Engineer: The target is large ribosomal subunit protein uL23, from unclassified Gammaproteobacteria.

Target sequence: MRKEKLYKVLLEPHVSEKANKSMVNERQYAFKVDKNANKSDVKTAVEKMFNVNVKSVNICNFKGGNLTRQGKAVGKRASWKKAYIILTSGQEINLA

Starting minibinder sequence: SAEGERRVRRFIREAERNKARMLRNPPSAAEARREIRRAKRIYDENLDLSDEDLRFILQYILFLRAQLRRARAREARERGGGGAANQ

Computed backbone of the complex, before any changes:
Amino acid sequence: MRKEKLYKVLLEPHVSEKANKSMVNERQYAFKVDKNANKSDVKTAVEKMFNVNVKSVNICNFKGGNLTRQGKAVGKRASWKKAYIILTSGQEINLA
Amino acid sequence: SAEGERRVRRFIREAERNKARMLRNPPSAAEARREIRRAKRIYDENLDLSDEDLRFILQYILFLRAQLRRARAREARERGGGGAANQ
């Protein structure tokens, strides 16, 4: 049984001070995910990676764009996909 | 297989030590990339990973990606900033 390459789906956790407070009260977590991942891919990866049950997944797409500093192009912002995950009751993910 | 199991056990022990070391002394981008490749190889070559080992390896890869991102940013600043390499 070849397991799917789950490391290709979840790329980075997205942790901020505001997200941290929401995680305690709402069991909501955010991850940067592969641009081609769908809700099912994300649910499977999170459940396997953290041994949790996912109640819902919401996906946001972010377009890439040019980065400028003082009117000068200094780079390029890549497009990327963010997933918001809500766990079933009584569960949490340790991201530290 | 018994050979595969021994390889996984050795890898996990090494990875636990590497994680602790990297938290104290952040790795270079090259070191992080090499360790990511090594971790992916262990995942890909061992089809019968236990759930515990699978979770560890996947979380280790996630940790290493964060280290790689930080290392790239740090190294770009050391080269004189502004023109950080895209990668």

Analyst: All structures and binding outcomes here are computed predictions, not measurements.

Engineer: What does L54M do, in the binder's third helix?

Analyst: The mutant is predicted to bind more tightly and becomes the running best. Leucine rests against target Lys48, whereas methionine only grazes it, and binder Leu62 gains contact with target Phe50. The benefit may therefore lie in how the helix settles against the target.

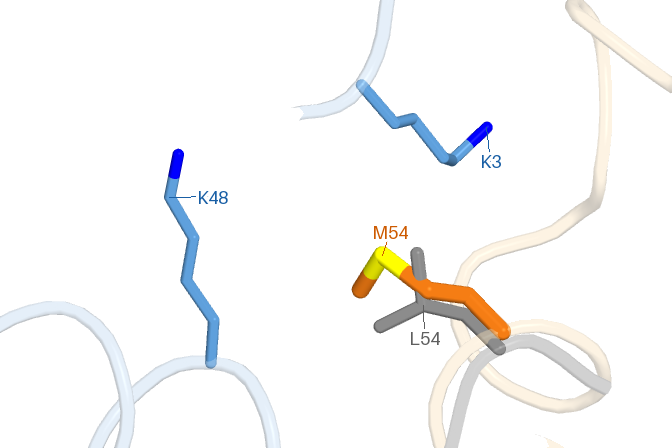
L54M with target Lys3 and Lys48, showing the old side chain in gray, the new one in orange and target residues in blue. These views use one predicted model apiece and draw its polar contacts as dashes; a bond that most other predictions lack is treated as absent in the text.

Engineer: What about L47D+R65N, in a loop and the third helix?

Analyst: Computed binding goes up, and both mutations are kept. Binder Leu47 brushes target Arg2 and Lys3, while aspartate has no lasting partner. Binder Arg65 hydrogen-bonds to the backbone of target Tyr7, Leu10 and Leu11; the shorter asparagine keeps only the Leu11 bond. Binder Leu62 also loses target Phe50. These losses don't explain the gain, and neither mutation can be credited alone.

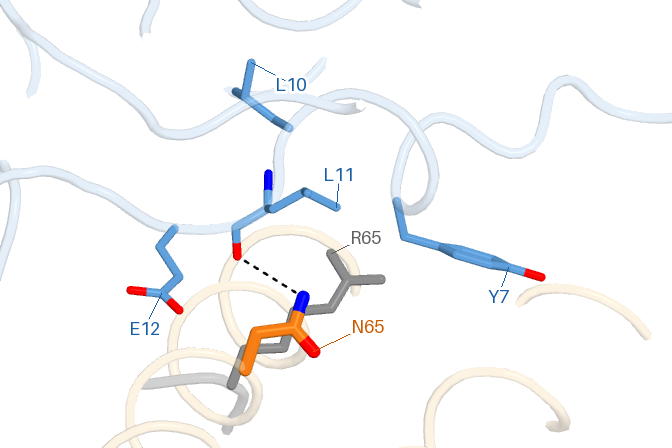
R65N with target Tyr7, Leu10, Leu11 and Glu12.

Engineer: How does E5R fare, in the first helix?

Analyst: Predicted binding is about the same, so the running best stands. Neither side chain steadily touches the target, which probably explains why reversing the charge matters so little.

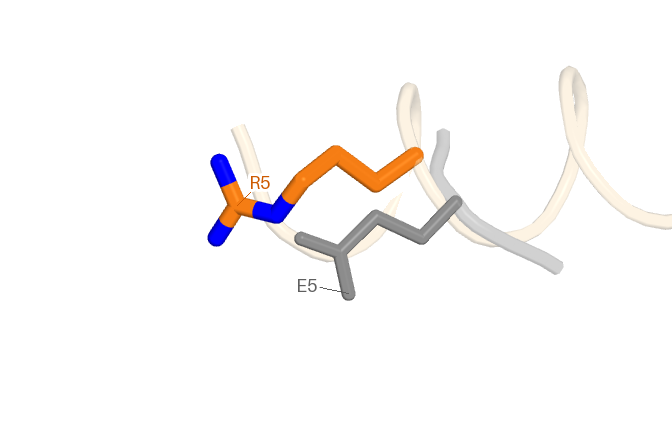
E5R, with no target residue close enough to draw.

Engineer: And D47A+A66K, in the loop and third helix?

Analyst: The pair comes out level in the prediction and is not kept. Binder Ala47 only skims target Lys3. At binder position 66, alanine grazes target Glu12, and lysine grazes both Glu12 and Pro13. Lysine could in principle pair with that glutamate, but no salt bridge appears.

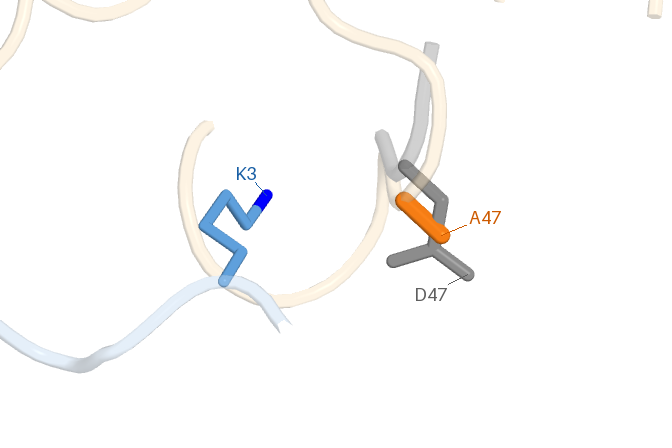
D47A with target Lys3.

Engineer: What happens with D44Q, in the second helix?

Analyst: It is predicted to bind more weakly, so aspartate stays. Glutamine preserves the hydrogen bond and packing with target Tyr7 but, being neutral, loses the salt bridge to target Lys5. Binder Tyr43 moves its hydrogen bond from the backbone of target Glu4 to that of Lys3, and binder Asp47 gains a salt bridge to that same lysine. The new charge pair may not make up for the lost one.

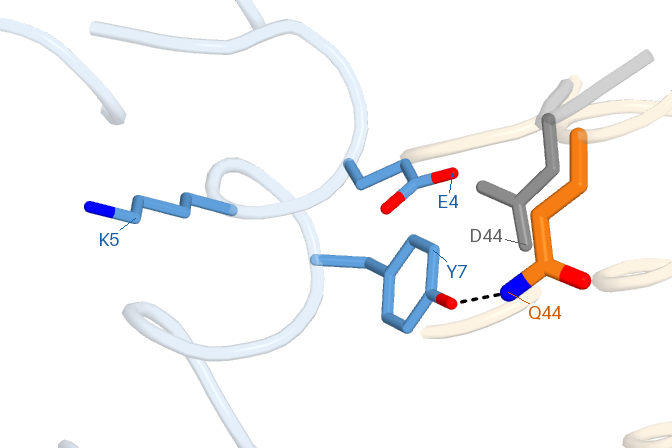
D44Q with target Glu4, Lys5 and Tyr7.

Engineer: What does Q59N do, in the third helix?

Analyst: Computed binding goes down, and the mutation is dropped. Both amides hydrogen-bond to the backbone of target Met49 and lie against Phe50, though binder Arg55 loses its own contact with that ring. Asparagine is one carbon shorter, so keeping the bond may draw the helix into a less favorable position.

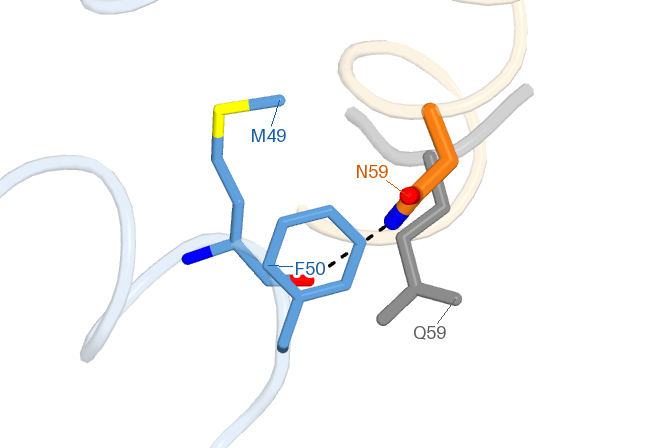
Q59N with target Met49 and Phe50.

Engineer: Back in the second helix, how about D44V?

Analyst: The prediction is essentially unchanged, and so is the running best. Valine still presses against target Tyr7 but gives up the hydrogen bond to it and the salt bridge to Lys5. Binder Tyr43 again switches to the backbone of target Lys3. The salt bridge thus looks dispensable, perhaps because nonpolar contact with the ring compensates in a way that polar glutamine does not.

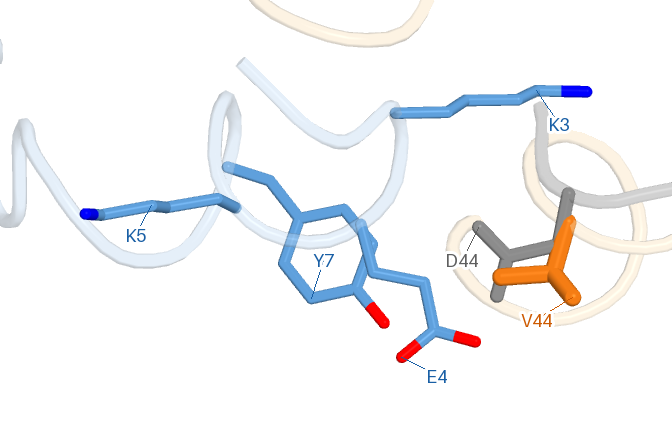
D44V with target Lys3, Glu4, Lys5 and Tyr7.

Engineer: How does L62F turn out, in the third helix?

Analyst: It is a poorer predicted binder and is set aside. Leucine nestles among target Leu10, Leu11, Glu12, Pro13 and Phe31. Phenylalanine keeps those neighbors and adds Met49 and Phe50, while binder Arg55 loses target Phe50. Touching more need not mean fitting better: the rigid ring may crowd this largely hydrophobic patch.

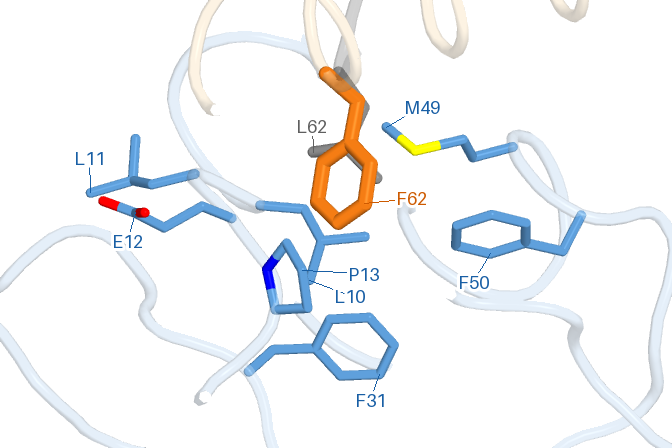
L62F with target Leu10 through Pro13, Phe31, Met49 and Phe50.

Engineer: And Y43V+L62F, across the second and third helices?

Analyst: That mutant comes out far behind in the prediction and is discarded. It cannot be placed reliably on the target, so its contacts are unknown. In the running best, binder Tyr43 hydrogen-bonds to the backbone of target Glu4 and leans on Tyr7. Valine has neither the reach nor the hydroxyl, and since L62F alone costs less, losing tyrosine probably adds to the damage.

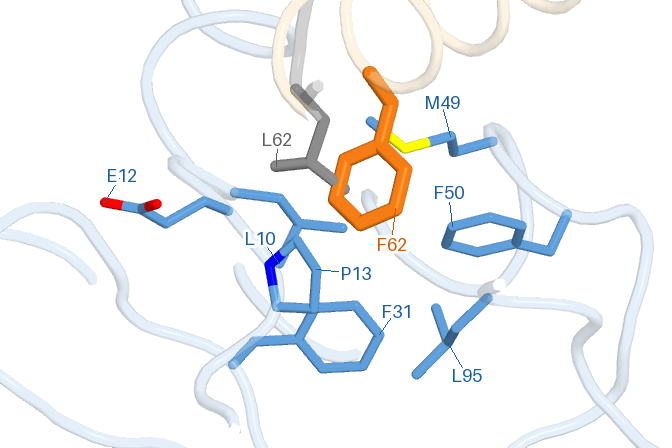
L62F in the double mutant, with target residues including Leu10, Pro13, Phe31 and Phe50.

Engineer: What about N65S, in the third helix?

Analyst: Computed binding holds steady, and asparagine stays. Serine makes the same hydrogen bond to the backbone of target Leu11, suggesting that either small polar group serves. Binder Leu62 picks up target Phe50 and binder Ala66 picks up target Pro13, without evident benefit.

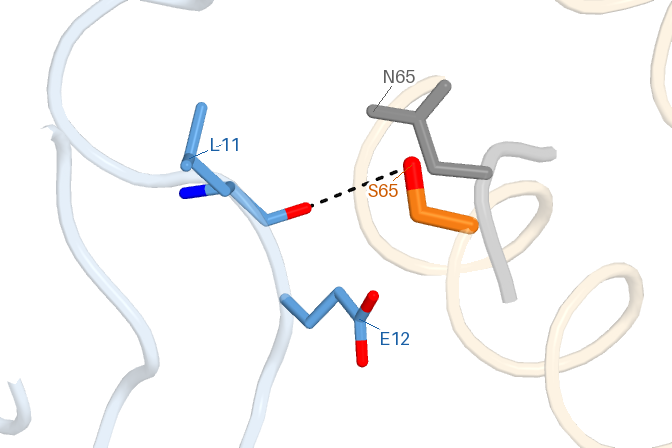
N65S with target Leu11 and Glu12.

Engineer: What does Q59M+I61R do, in the same helix?

Analyst: It is predicted to bind much more weakly, so neither mutation is kept. Methionine still touches target Phe50 but loses the hydrogen bond to the Met49 backbone. Arginine retains isoleucine's contact with target Tyr7 and adds bonds to the backbone of Tyr7 and Leu10. Elsewhere, binder Asp44 loses its salt bridge and hydrogen bond, binder Tyr43 shifts to target Lys3, and binder Arg55 bonds to the backbone of target Lys48. Either the missing amide or a bulky charge beside target Tyr7 could be responsible.

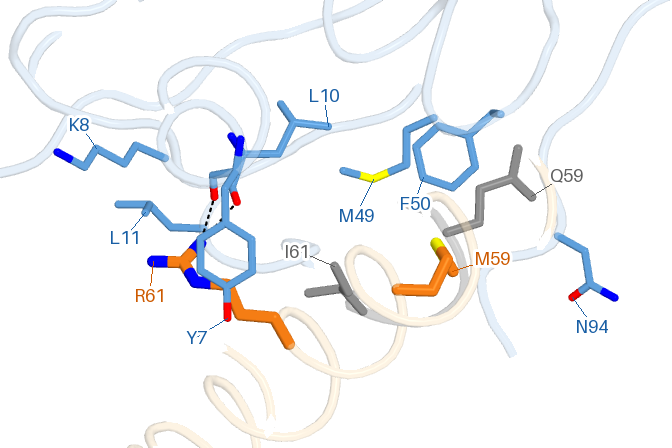
Q59M+I61R with target residues including Tyr7, Leu10, Met49 and Phe50.

Engineer: How does K19Y+N65R fare, in the first and third helices?

Analyst: The pair is expected to hurt and is left out. Tyrosine settles against target Ala96, which lysine hardly reaches. Arginine trades the hydrogen bond to target Leu11 for packing there and bonds to the backbone of Tyr7 and Leu10, while binder Leu62 regains target Phe50. These added contacts don't explain the decline. Binder Arg65 is on the losing side of two comparisons, but neither isolates it.

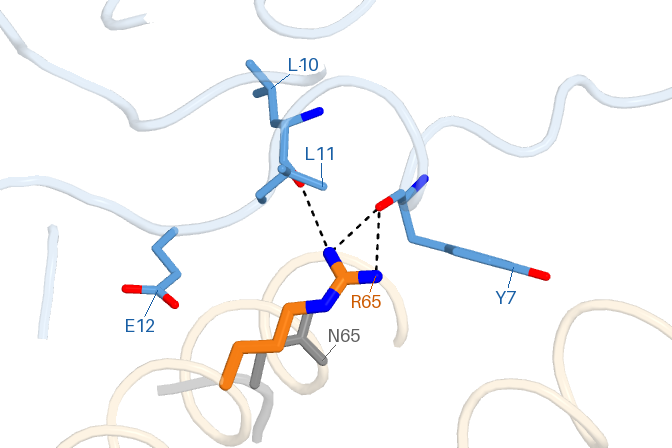
N65R with target Tyr7, Leu10, Leu11 and Glu12.

Engineer: And L62M, in the third helix?

Analyst: It makes no appreciable difference to predicted binding, so leucine remains. Methionine reaches the same target residues as phenylalanine, including Met49 and Phe50, but binder Arg55 keeps its contact with that ring. A flexible chain may fit where a rigid aromatic one is awkward.

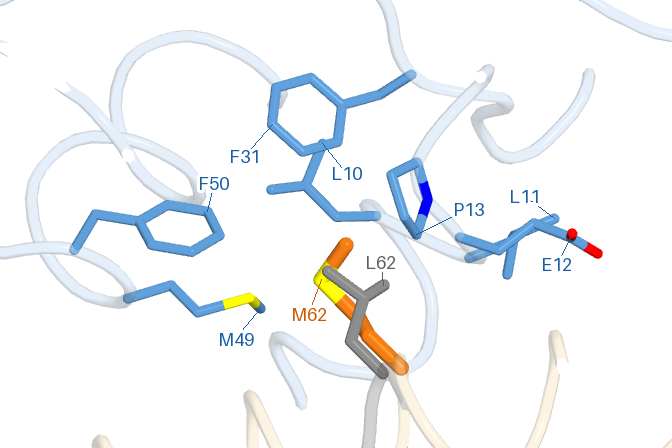
L62M with target Leu10 through Pro13, Phe31, Met49 and Phe50.

Engineer: What happens with D44F, in the second helix?

Analyst: This mutant comes out ahead in the prediction and becomes the running best. Phenylalanine gives up aspartate's polar bonds and lies against target Glu4 and Tyr7. Binder Tyr43 switches to the backbone of target Lys3, binder Met54 gains target Leu6, and binder Leu62 exchanges target Pro13 for Phe50. The tyrosine switch also occurs with glutamine and valine, so it is unlikely to be the explanation alone. Nonpolar surface fits the series better: valine's may just offset the lost bonds, while a broad ring's more than repays them.

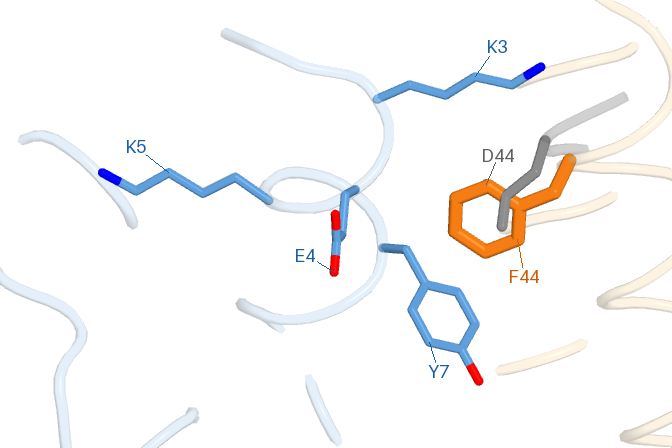
D44F with target Lys3, Glu4, Lys5 and Tyr7.

Engineer: What about K19W+Q59F, in the first and third helices?

Analyst: Computed binding drops sharply, and the running best stands. No trustworthy arrangement of the complex emerges, so there are no new contacts to read. Binder Lys19 only brushes target Ala96, whereas binder Gln59 makes a hydrogen bond to target Met49 that phenylalanine's side chain cannot. That loss is a plausible cause, though tryptophan may contribute.

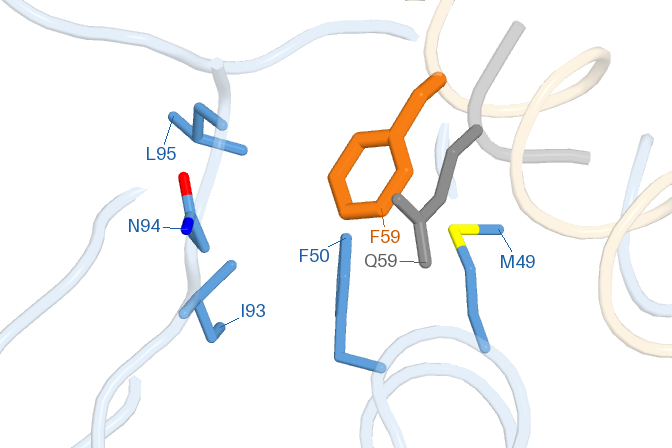
Q59F with target Met49, Phe50, Ile93, Asn94 and Leu95.

Engineer: How does F56Y turn out, in the third helix?

Analyst: It is expected neither to help nor to hurt, and is not kept. Neither ring has a lasting contact with the target, so the added hydroxyl apparently finds no partner there.

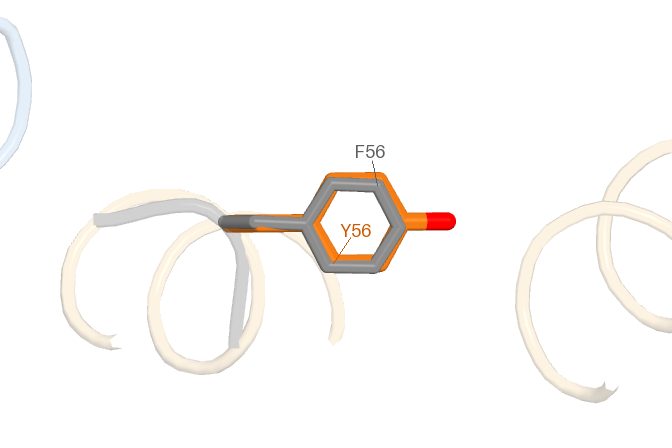
F56Y, with no target residue close enough to draw.

Engineer: Which design is best overall?

Analyst: The one carrying D44F+L47D+L54M+R65N. It is a far better predicted binder than the start, with a confidently modelled interface.

Final sequence: SAEGERRVRRFIREAERNKARMLRNPPSAAEARREIRRAKRIYFENDDLSDEDMRFILQYILFLNAQLRRARAREARERGGGGAANQ

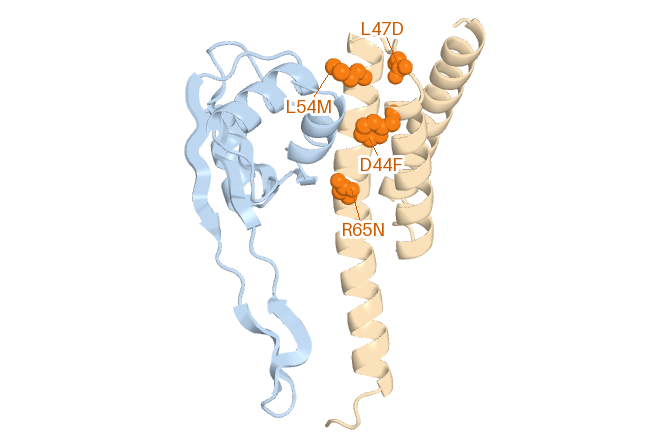
The final complex, with the target pale blue, the binder pale orange and side chains that differ from the start as orange spheres.

Engineer: What does this target want from a binder?

Analyst: The predictions favor nonpolar packing around target Tyr7, supplied by binder Lys40, Tyr43, Phe44, Leu58 and Ile61, with phenylalanine the best residue tried at 44. They also favor methionine at binder position 54, against target Leu6, and leucine or methionine at 62, between the target's Leu10 and Phe50 regions.

The hydrogen bonds go mainly to the target's backbone: binder Tyr43 and Asn46 to target Lys3, binder Gln59 to target Met49, and a small polar residue at binder position 65 to target Leu11. Binder Arg55 lies along target Lys48 through Asn51, and binder Arg69 pairs with target Glu12, though neither is tested by mutation.

The predictions disfavor glutamine at binder position 44, a shorter amide at 59 and phenylalanine at 62. The largest setbacks all replace binder Tyr43 or Gln59, always alongside another mutation, so the cautious choice is to keep both, with their combination of packing and hydrogen bonding.